# Nanobody substitutions against a STAS-like domain

The target was the STAS-like domain-containing protein from Limosilactobacillus.

Target sequence: MKKIIVKDLIKSDSATSPEKAEPLYNALVESVNNEEKVSVDFSNLVTITTAFFNSSIGKLYSTYSADTLNKFIKLDGKTLTTLQFDKLKLVMQNAKSKLSENDIQEEID

Starting nanobody, numbered sequentially: QVKLEESGGGLVQAGGSLRLSCAASGRLFSGFDVGWFRQTPGKERELVAAILEWLWVTHYADSVKGRFTISRDNAKSTVYLQMNSLKPEDTAVYYCAAGPTSSQYDYWGPGTQVTVSS

Computed backbone of the complex, before any changes:
């Protein structure tokens, strides 16, 4: 399984902005499109923001189904602090709520 | 409604292993995050391990990292907690909980007792 070390990929210990998230987002898109399984390692980051998580991870759900992403992407949760895990959880729950609302709207139509 | 039921608890010697199961009945287990909590008398429940539905993100309390493993089988609507290298401090009632929203666990099982003797 290929491993992406976020600190090395963005060449910073501050994962703070949508612009800094772009290399991670693009690497994940490439892995999914090539049907390659990948693990993401968040070790040694001083700061990770919800903006970073949303623009790298949450954004994937606008293009791919959850089932597809689950098949190829694993986030290594043991490399996240509790605070960072809580931020990631909020981003993913917001993405889930948005998809559920869209599904309900289409069913009613 | 989701109904959760734990199993696999019991009495075990220190250093031993147990595997807890949390079975969901009702509509869907898919779409929910699941957590295992534990509680001893007179203390608040504490999160032991969690597994998110999306990207299989796991999280563990520091006291159980390396000893406990959470996993899920959506086809069987079941989540497992493998507990290895058990200590007397792990003695508690273990609860399975599930919910679709951030930091909320709307559905709870009745709990299963785990007792680790020295």
């Amino acid at each position: 399984m290929k491993k992406i070390i976020v600190k090395d990929l963005i060449k910073s210990d501050s994962a703070t902005s949508p612009e800094k998230a772009e290399p991670l987002y693009n690497a994940l898109v490439e892995s999914v499109n090539n049907e390659e399984k990948v693990s993401v390692d968040f070790s040694n980051l001083v700061t990770i923001t919800t903006a970073f998580f949303n623009s790298s991870i949450g954004k994937l759900y606008s293009t791919y189904s959850a089932d597809t992403l689950n098949k190829f992407i694993k986030l290594d949760g043991k490399t996240l602090t509790t605070l960072q895990f809580d931020k990631l959880k909020l981003v993913m729950q917001n993405a889930k709520s948005k998809l559920s609302e869209n599904d309900i709207q289409e069913e009613i139509d | 409604q989701v109904k959760l039921e734990e199993s696999g608890g019991g009495l075990v010697q220190a250093g031993g292993s147990l595997r807890l199961s949390c079975a969901a009945s009702g509509r869907l287990f898919s779409g929910f995050d699941v957590g295992w909590f534990r509680q001893t008398p007179g203390k608040e429940r504490e999160l032991v391990a969690a597994i998110l539905e999306w990207l299989w993100v796991t999280h563990y309390a520091d006291s159980v990292k390396g000893r406990f493993t959470i996993s899920r089988d959506n086809a069987k609507s079941t989540v497992y907690l493998q507990m290895n290298s058990l200590k007397p401090e792990d003695t508690a009632v273990y609860y399975c909980a599930a919910g679709p929203t951030s930091s909320q666990y709307d559905y709870w099982g009745p709990g299963t007792q785990v007792t680790v003797s020295s």

All structures and outcomes described here were computed rather than measured.

## 1. L55F, W56N, T101L

In the binder's CDR2, L55 nestled among target L69, I73, L75 and M92, and both it and W56 hydrogen-bonded to target N70. In CDR3, T101 grazed target Q93. The mutant complex was predicted to hold less tightly than the starting design, which remained the current lead. Its placement was too uncertain to reveal why.

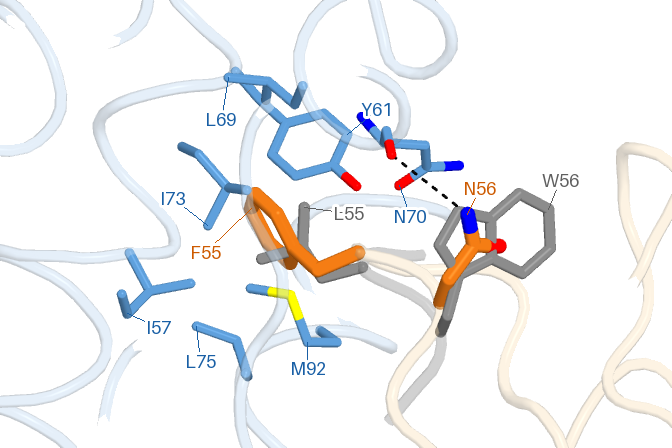
L55F and W56N near target N70, L75 and M92, with old side chains gray, new ones orange and target residues blue. These views use one predicted model apiece and draw its polar contacts as dashes; the text follows the consensus of the predictions, so the two can differ.

## 2. D33N, H59L

D33 in CDR1 brushed target K96, while H59 in CDR2 rested against target T82 and F85. With these substitutions, predicted binding appeared greatly diminished. No reliable arrangement emerged, though losing a negative charge near lysine may have contributed.

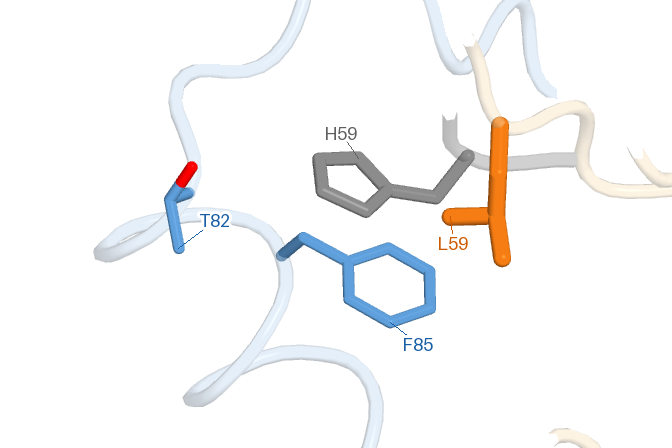
H59L beside target T82 and F85.

## 3. W54D, L55D

W54 in CDR2 covered target Y61, A66, M92, A95, K96 and L99, beside the patch occupied by binder L55. Following both substitutions, the nanobody was predicted to bind far more weakly. It could not be placed reliably, plausibly because burying carboxylates against a largely nonpolar surface is costly.

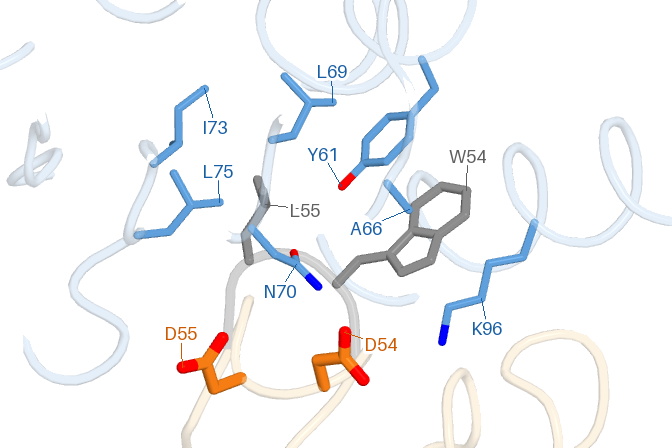
W54D and L55D overlaid on the earlier pose, near target Y61, L69 and L75.

## 4. P100K, S102G

In CDR3, P100 skimmed target K96, and S102 skimmed target K89 and Q93. Predicted affinity was essentially neither gained nor lost, and the current lead stayed. Binder K100 found no steady partner and G102 kept the faint contacts, suggesting that neither original side chain contributed much.

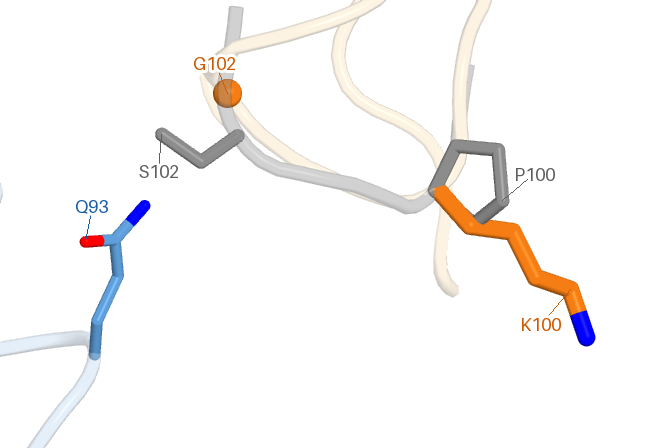
S102G and P100K with target Q93, the old binder overlaid on the new pose.

## 5. L52H, L55F, V57P

In CDR2, L52 leaned on target F85, L55 occupied its nonpolar patch, and V57 met target L75, F85 and L88. Predicted affinity fell sharply. The resulting geometry was uncertain, but added polarity, extra bulk or proline's backbone constraint could each have disturbed the loop.

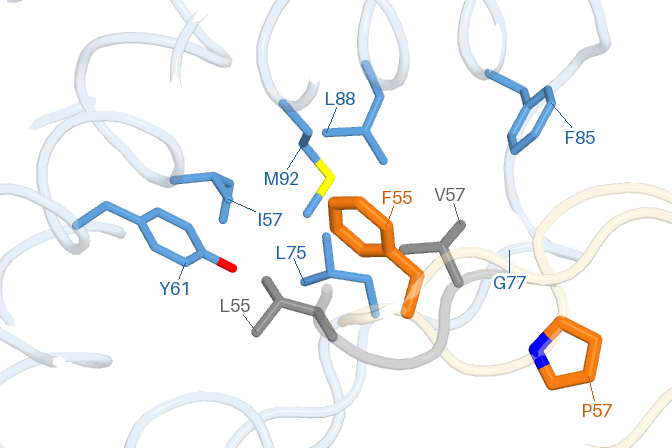
L55F and V57P overlaid on the earlier pose, near target L75, F85 and M92.

## 6. G99V

G99 in CDR3 had no lasting target contact. The mutant complex was predicted to hold more tightly, and this design became the current lead. V99 only grazed target Q93, which hardly explained the gain; replacing flexible glycine may have steadied the loop.

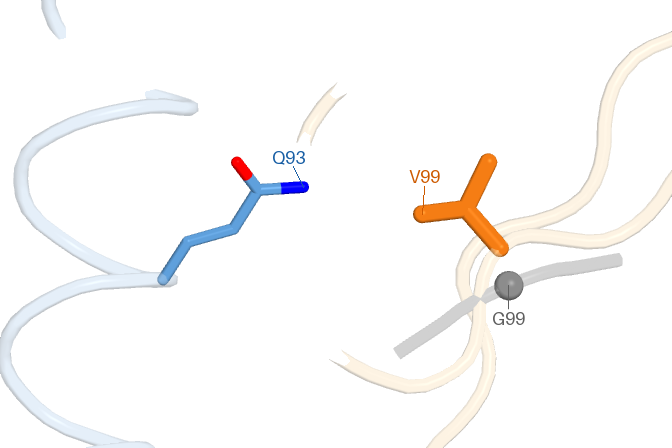
G99V beside target Q93.

## 7. D33N, T101A, S102A, Y105F

Binder D33 now formed a salt bridge with target K96 and, like the binder's S102 backbone, hydrogen-bonded to target Q93. In CDR3, T101 and Y105 brushed target S97 and K89, respectively. With these substitutions, modelled binding appeared much reduced, and no dependable pose emerged. Both D33N mutants had fared badly, hinting that the charge mattered, although neither isolated it.

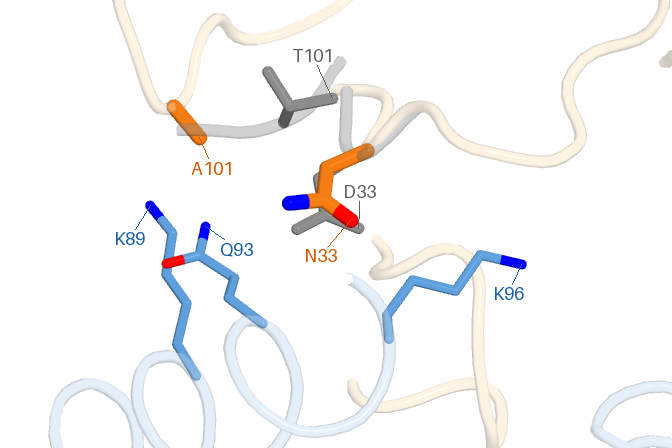
D33N and T101A near target K89, Q93 and K96.

## 8. L28S, S30R, W56D, P100R

L28 and S30 in CDR1 and P100 in CDR3 lacked steady contacts, while W56 hydrogen-bonded to the backbone of target N70. Following these substitutions, the nanobody was predicted to bind more strongly and became the current lead. S28 and D56 had no steady partners, R30 brushed target D67, and R100 brushed target Q93 and K96. Such faint contacts left the gain unexplained.

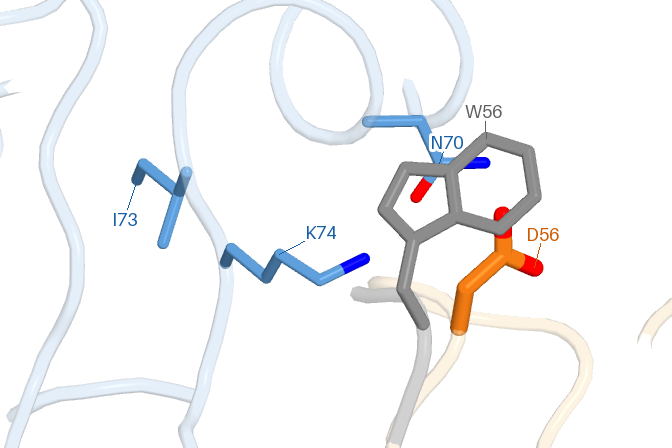
W56D near target N70, I73 and K74.

## 9. L55Y, D56A, V99L, S103E

Binder L55 sat in its patch and D56 was unengaged. V99 lightly touched target K89 and Q93, and S103 only the latter. As a result of the substitutions, some predicted affinity was lost. Y55 reached target I57 and Y61, hydrogen-bonding to the former's backbone, while A56 stayed free. L99 pressed on target Q93, and E103 grazed target L90. However, binder S102 lost its backbone bond to target Q93, so the added bulk may have shifted the fit.

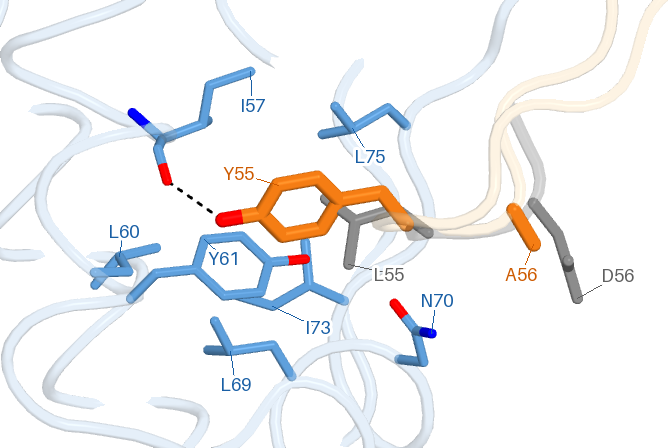
L55Y and D56A near target I57, Y61 and N70.

## 10. W54L, T58I

Binder W54 still spread across target Y61, M92 and their neighbors, while T58 in CDR2 skimmed target G77 and K78. Predicted affinity rose, making this mutant the current lead. L54 kept only target Y61 and M92, but I58 formed a backbone-to-backbone hydrogen bond with target K78. Binder D56 met target K74, H59 bonded to the backbone of target G77, and the R100 backbone bonded to target K96. A smaller residue at 54 may have let the loop settle closer.

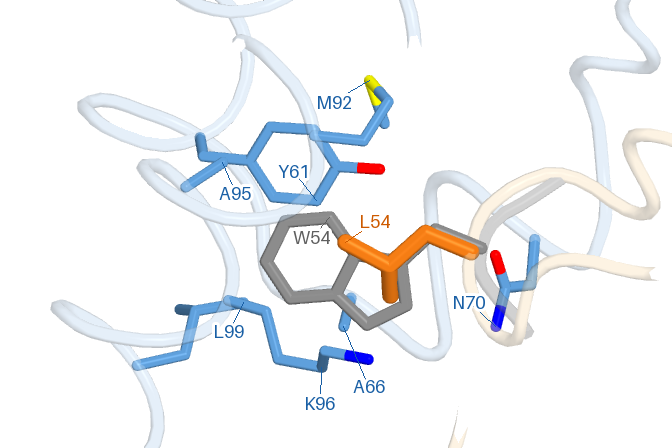
W54L near target Y61, M92 and K96.

## 11. L55G

Binder L55 lay against target L69, I73, L75 and M92, its backbone bonding to target N70 and L75. The mutant complex was predicted to hold far less tightly than the current lead, and its geometry was unresolved. This single substitution suggested that leucine was an anchor, since glycine would leave the patch uncovered and loosen the loop.

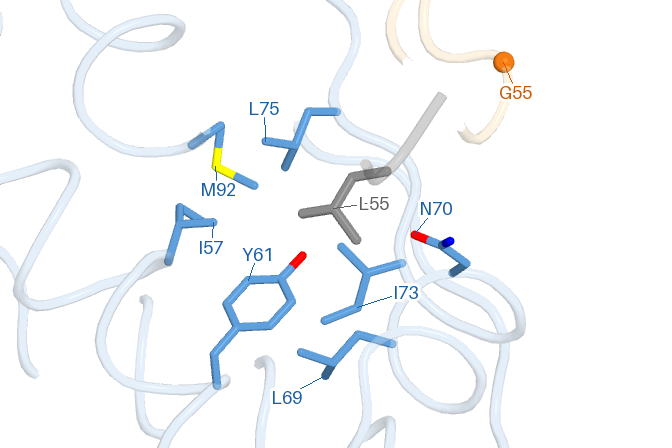
L55G overlaid on the earlier pose, near target L69, I73, L75 and M92.

## 12. L55F, D56N, R100Y, S103P

Beside the binder's L55 anchor, D56 formed a salt bridge with target K74. The R100 backbone bonded to target K96, and S103 grazed target L90. With these substitutions, predicted binding appeared severely diminished. F55 added target I57 and Y61 but lost the backbone bond to target L75, and N56 lost the salt bridge. These losses may have outweighed the extra contacts, including binder Y100 against target K96.

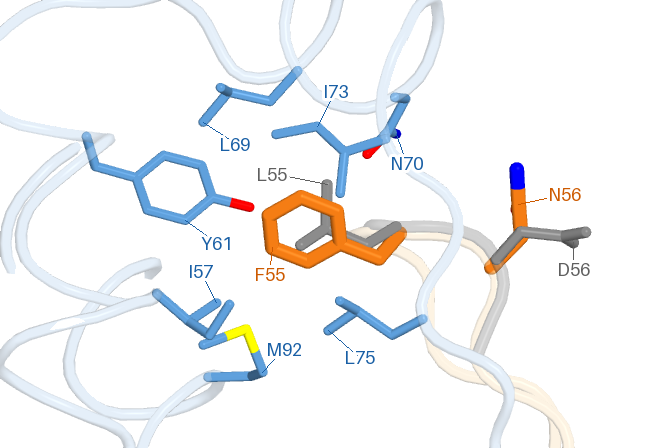
L55F and D56N near target I57, Y61 and L75.

## 13. T101A, S102T

Binder T101 rested on target K96 and S97, and S102 brushed target Q93. Following both substitutions, the nanobody was predicted to bind more weakly. T102 kept its light contact, but A101 no longer reached target S97, and binder Y105 lost its packing against target K89. CDR3 probably fitted less snugly.

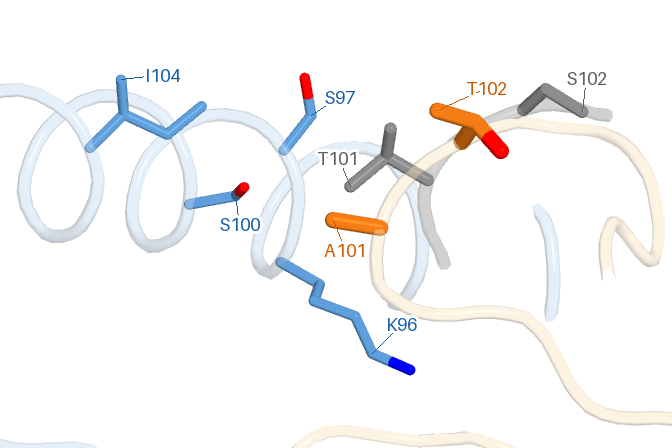
T101A and S102T near target K96 and S97.

## 14. L54N, I58L

Binder L54 contacted target Y61 and M92, while I58 paired backbones with target K78. The substitutions cost predicted affinity. N54 traded its nonpolar contacts for a hydrogen bond to target N70, L58 lost the backbone pairing, and binder G31 lost a backbone bond to target K96. The new polar contact apparently could not compensate.

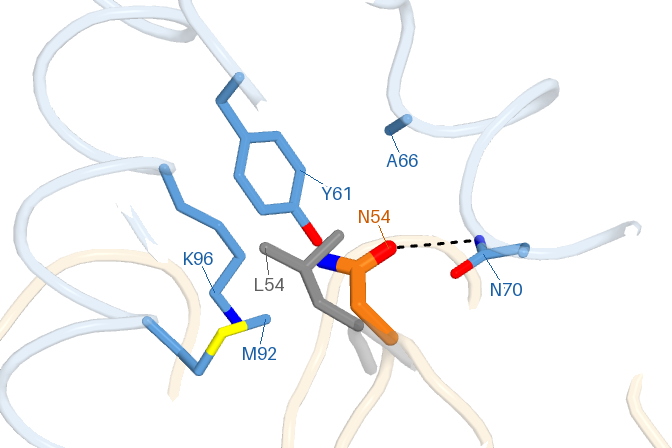
L54N near target Y61, N70 and M92.

## 15. F32W, L54M, V57P

F32 in CDR1 grazed target K96, L54 met target Y61 and M92, and V57 met target L75, F85 and L88. Computed affinity dropped steeply. W32 had no steady contact, M54 added target K96, and P57 lost target F85. Proline, which restricts the backbone and lacks an amide hydrogen, was a plausible cause, though never tested alone.

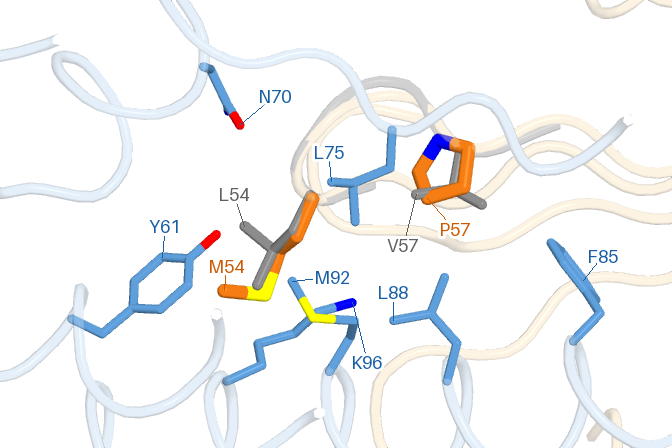
L54M and V57P near target Y61, L75, F85 and M92.

## 16. L54S, I58L, S102N, Y105H

Binder L54 lay on target Y61 and M92, I58 bonded to target K78, S102 skimmed target Q93, and Y105 leaned on target K89. The mutant complex was predicted to be far looser than the current lead's. No trustworthy pose was found, but the result echoed the earlier polar substitution at 54.

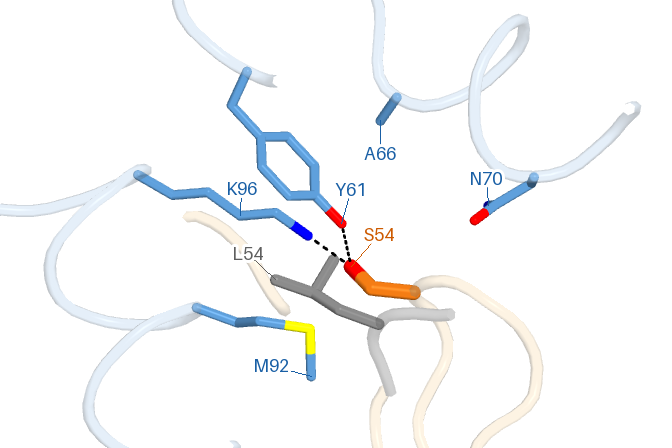
L54S near target Y61, N70 and M92.

## 17. E53S, V57I, T101L

E53 in CDR2 formed a salt bridge with target K96. V57 contacted target L75, F85 and L88, and T101 contacted target K96 and S97. With these substitutions, predicted binding appeared enhanced, and the mutant became the current lead.

S53 hydrogen-bonded to target K96, binder I57 additionally reached target M92, and L101 kept threonine's partners. Binder D33 gained a salt bridge with target K89, and L54 gained target A95 and L99. Fuller nonpolar packing and the new bridge may have outweighed losing L55's backbone bond to target L75 and D56's packing against target K74.

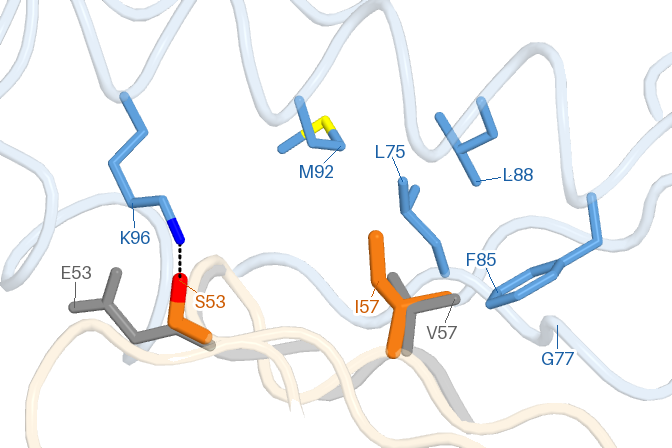
V57I and E53S near target F85, M92 and K96.

## The final design and what the target favored

Mutant 17 was the overall best, predicted to bind far better than the start. It carried L28S, S30R, E53S, W54L, W56D, V57I, T58I, G99V, P100R and T101L.

Final sequence: QVKLEESGGGLVQAGGSLRLSCAASGRSFRGFDVGWFRQTPGKERELVAAILSLLDIIHYADSVKGRFTISRDNAKSTVYLQMNSLKPEDTAVYYCAAVRLSSQYDYWGPGTQVTVSS

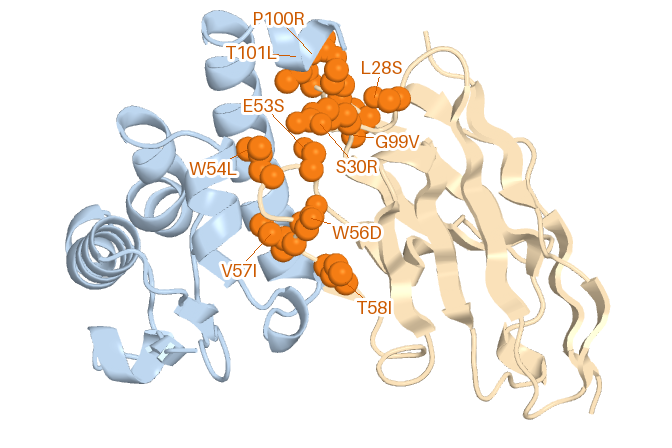
The final complex, with the target pale blue, the binder pale orange and side chains that differ from the start as orange spheres.

The predictions favored an aliphatic core in the binder's CDR2: leucine at 52 against target F85, leucine at 54 against target Y61 and M92, leucine at 55 among target L69, I73 and L75, and isoleucine at 57 spanning target F85, L88 and M92.

Around that core, they favored aspartate at 33 between target K89 and K96, and histidine at 59 bonding to target G77 and T82. In CDR3, they favored valine at 99, with L101 and Y105 lying against target lysines.

Mutants fared worse in the predictions when they carried polar residues at 54, glycine, aspartate or aromatics at 55, proline at 57, asparagine at 33 or alanine at 101. Only G99V and L55G were tested alone, so the other preferences remained inferences from combined substitutions and modelled contacts.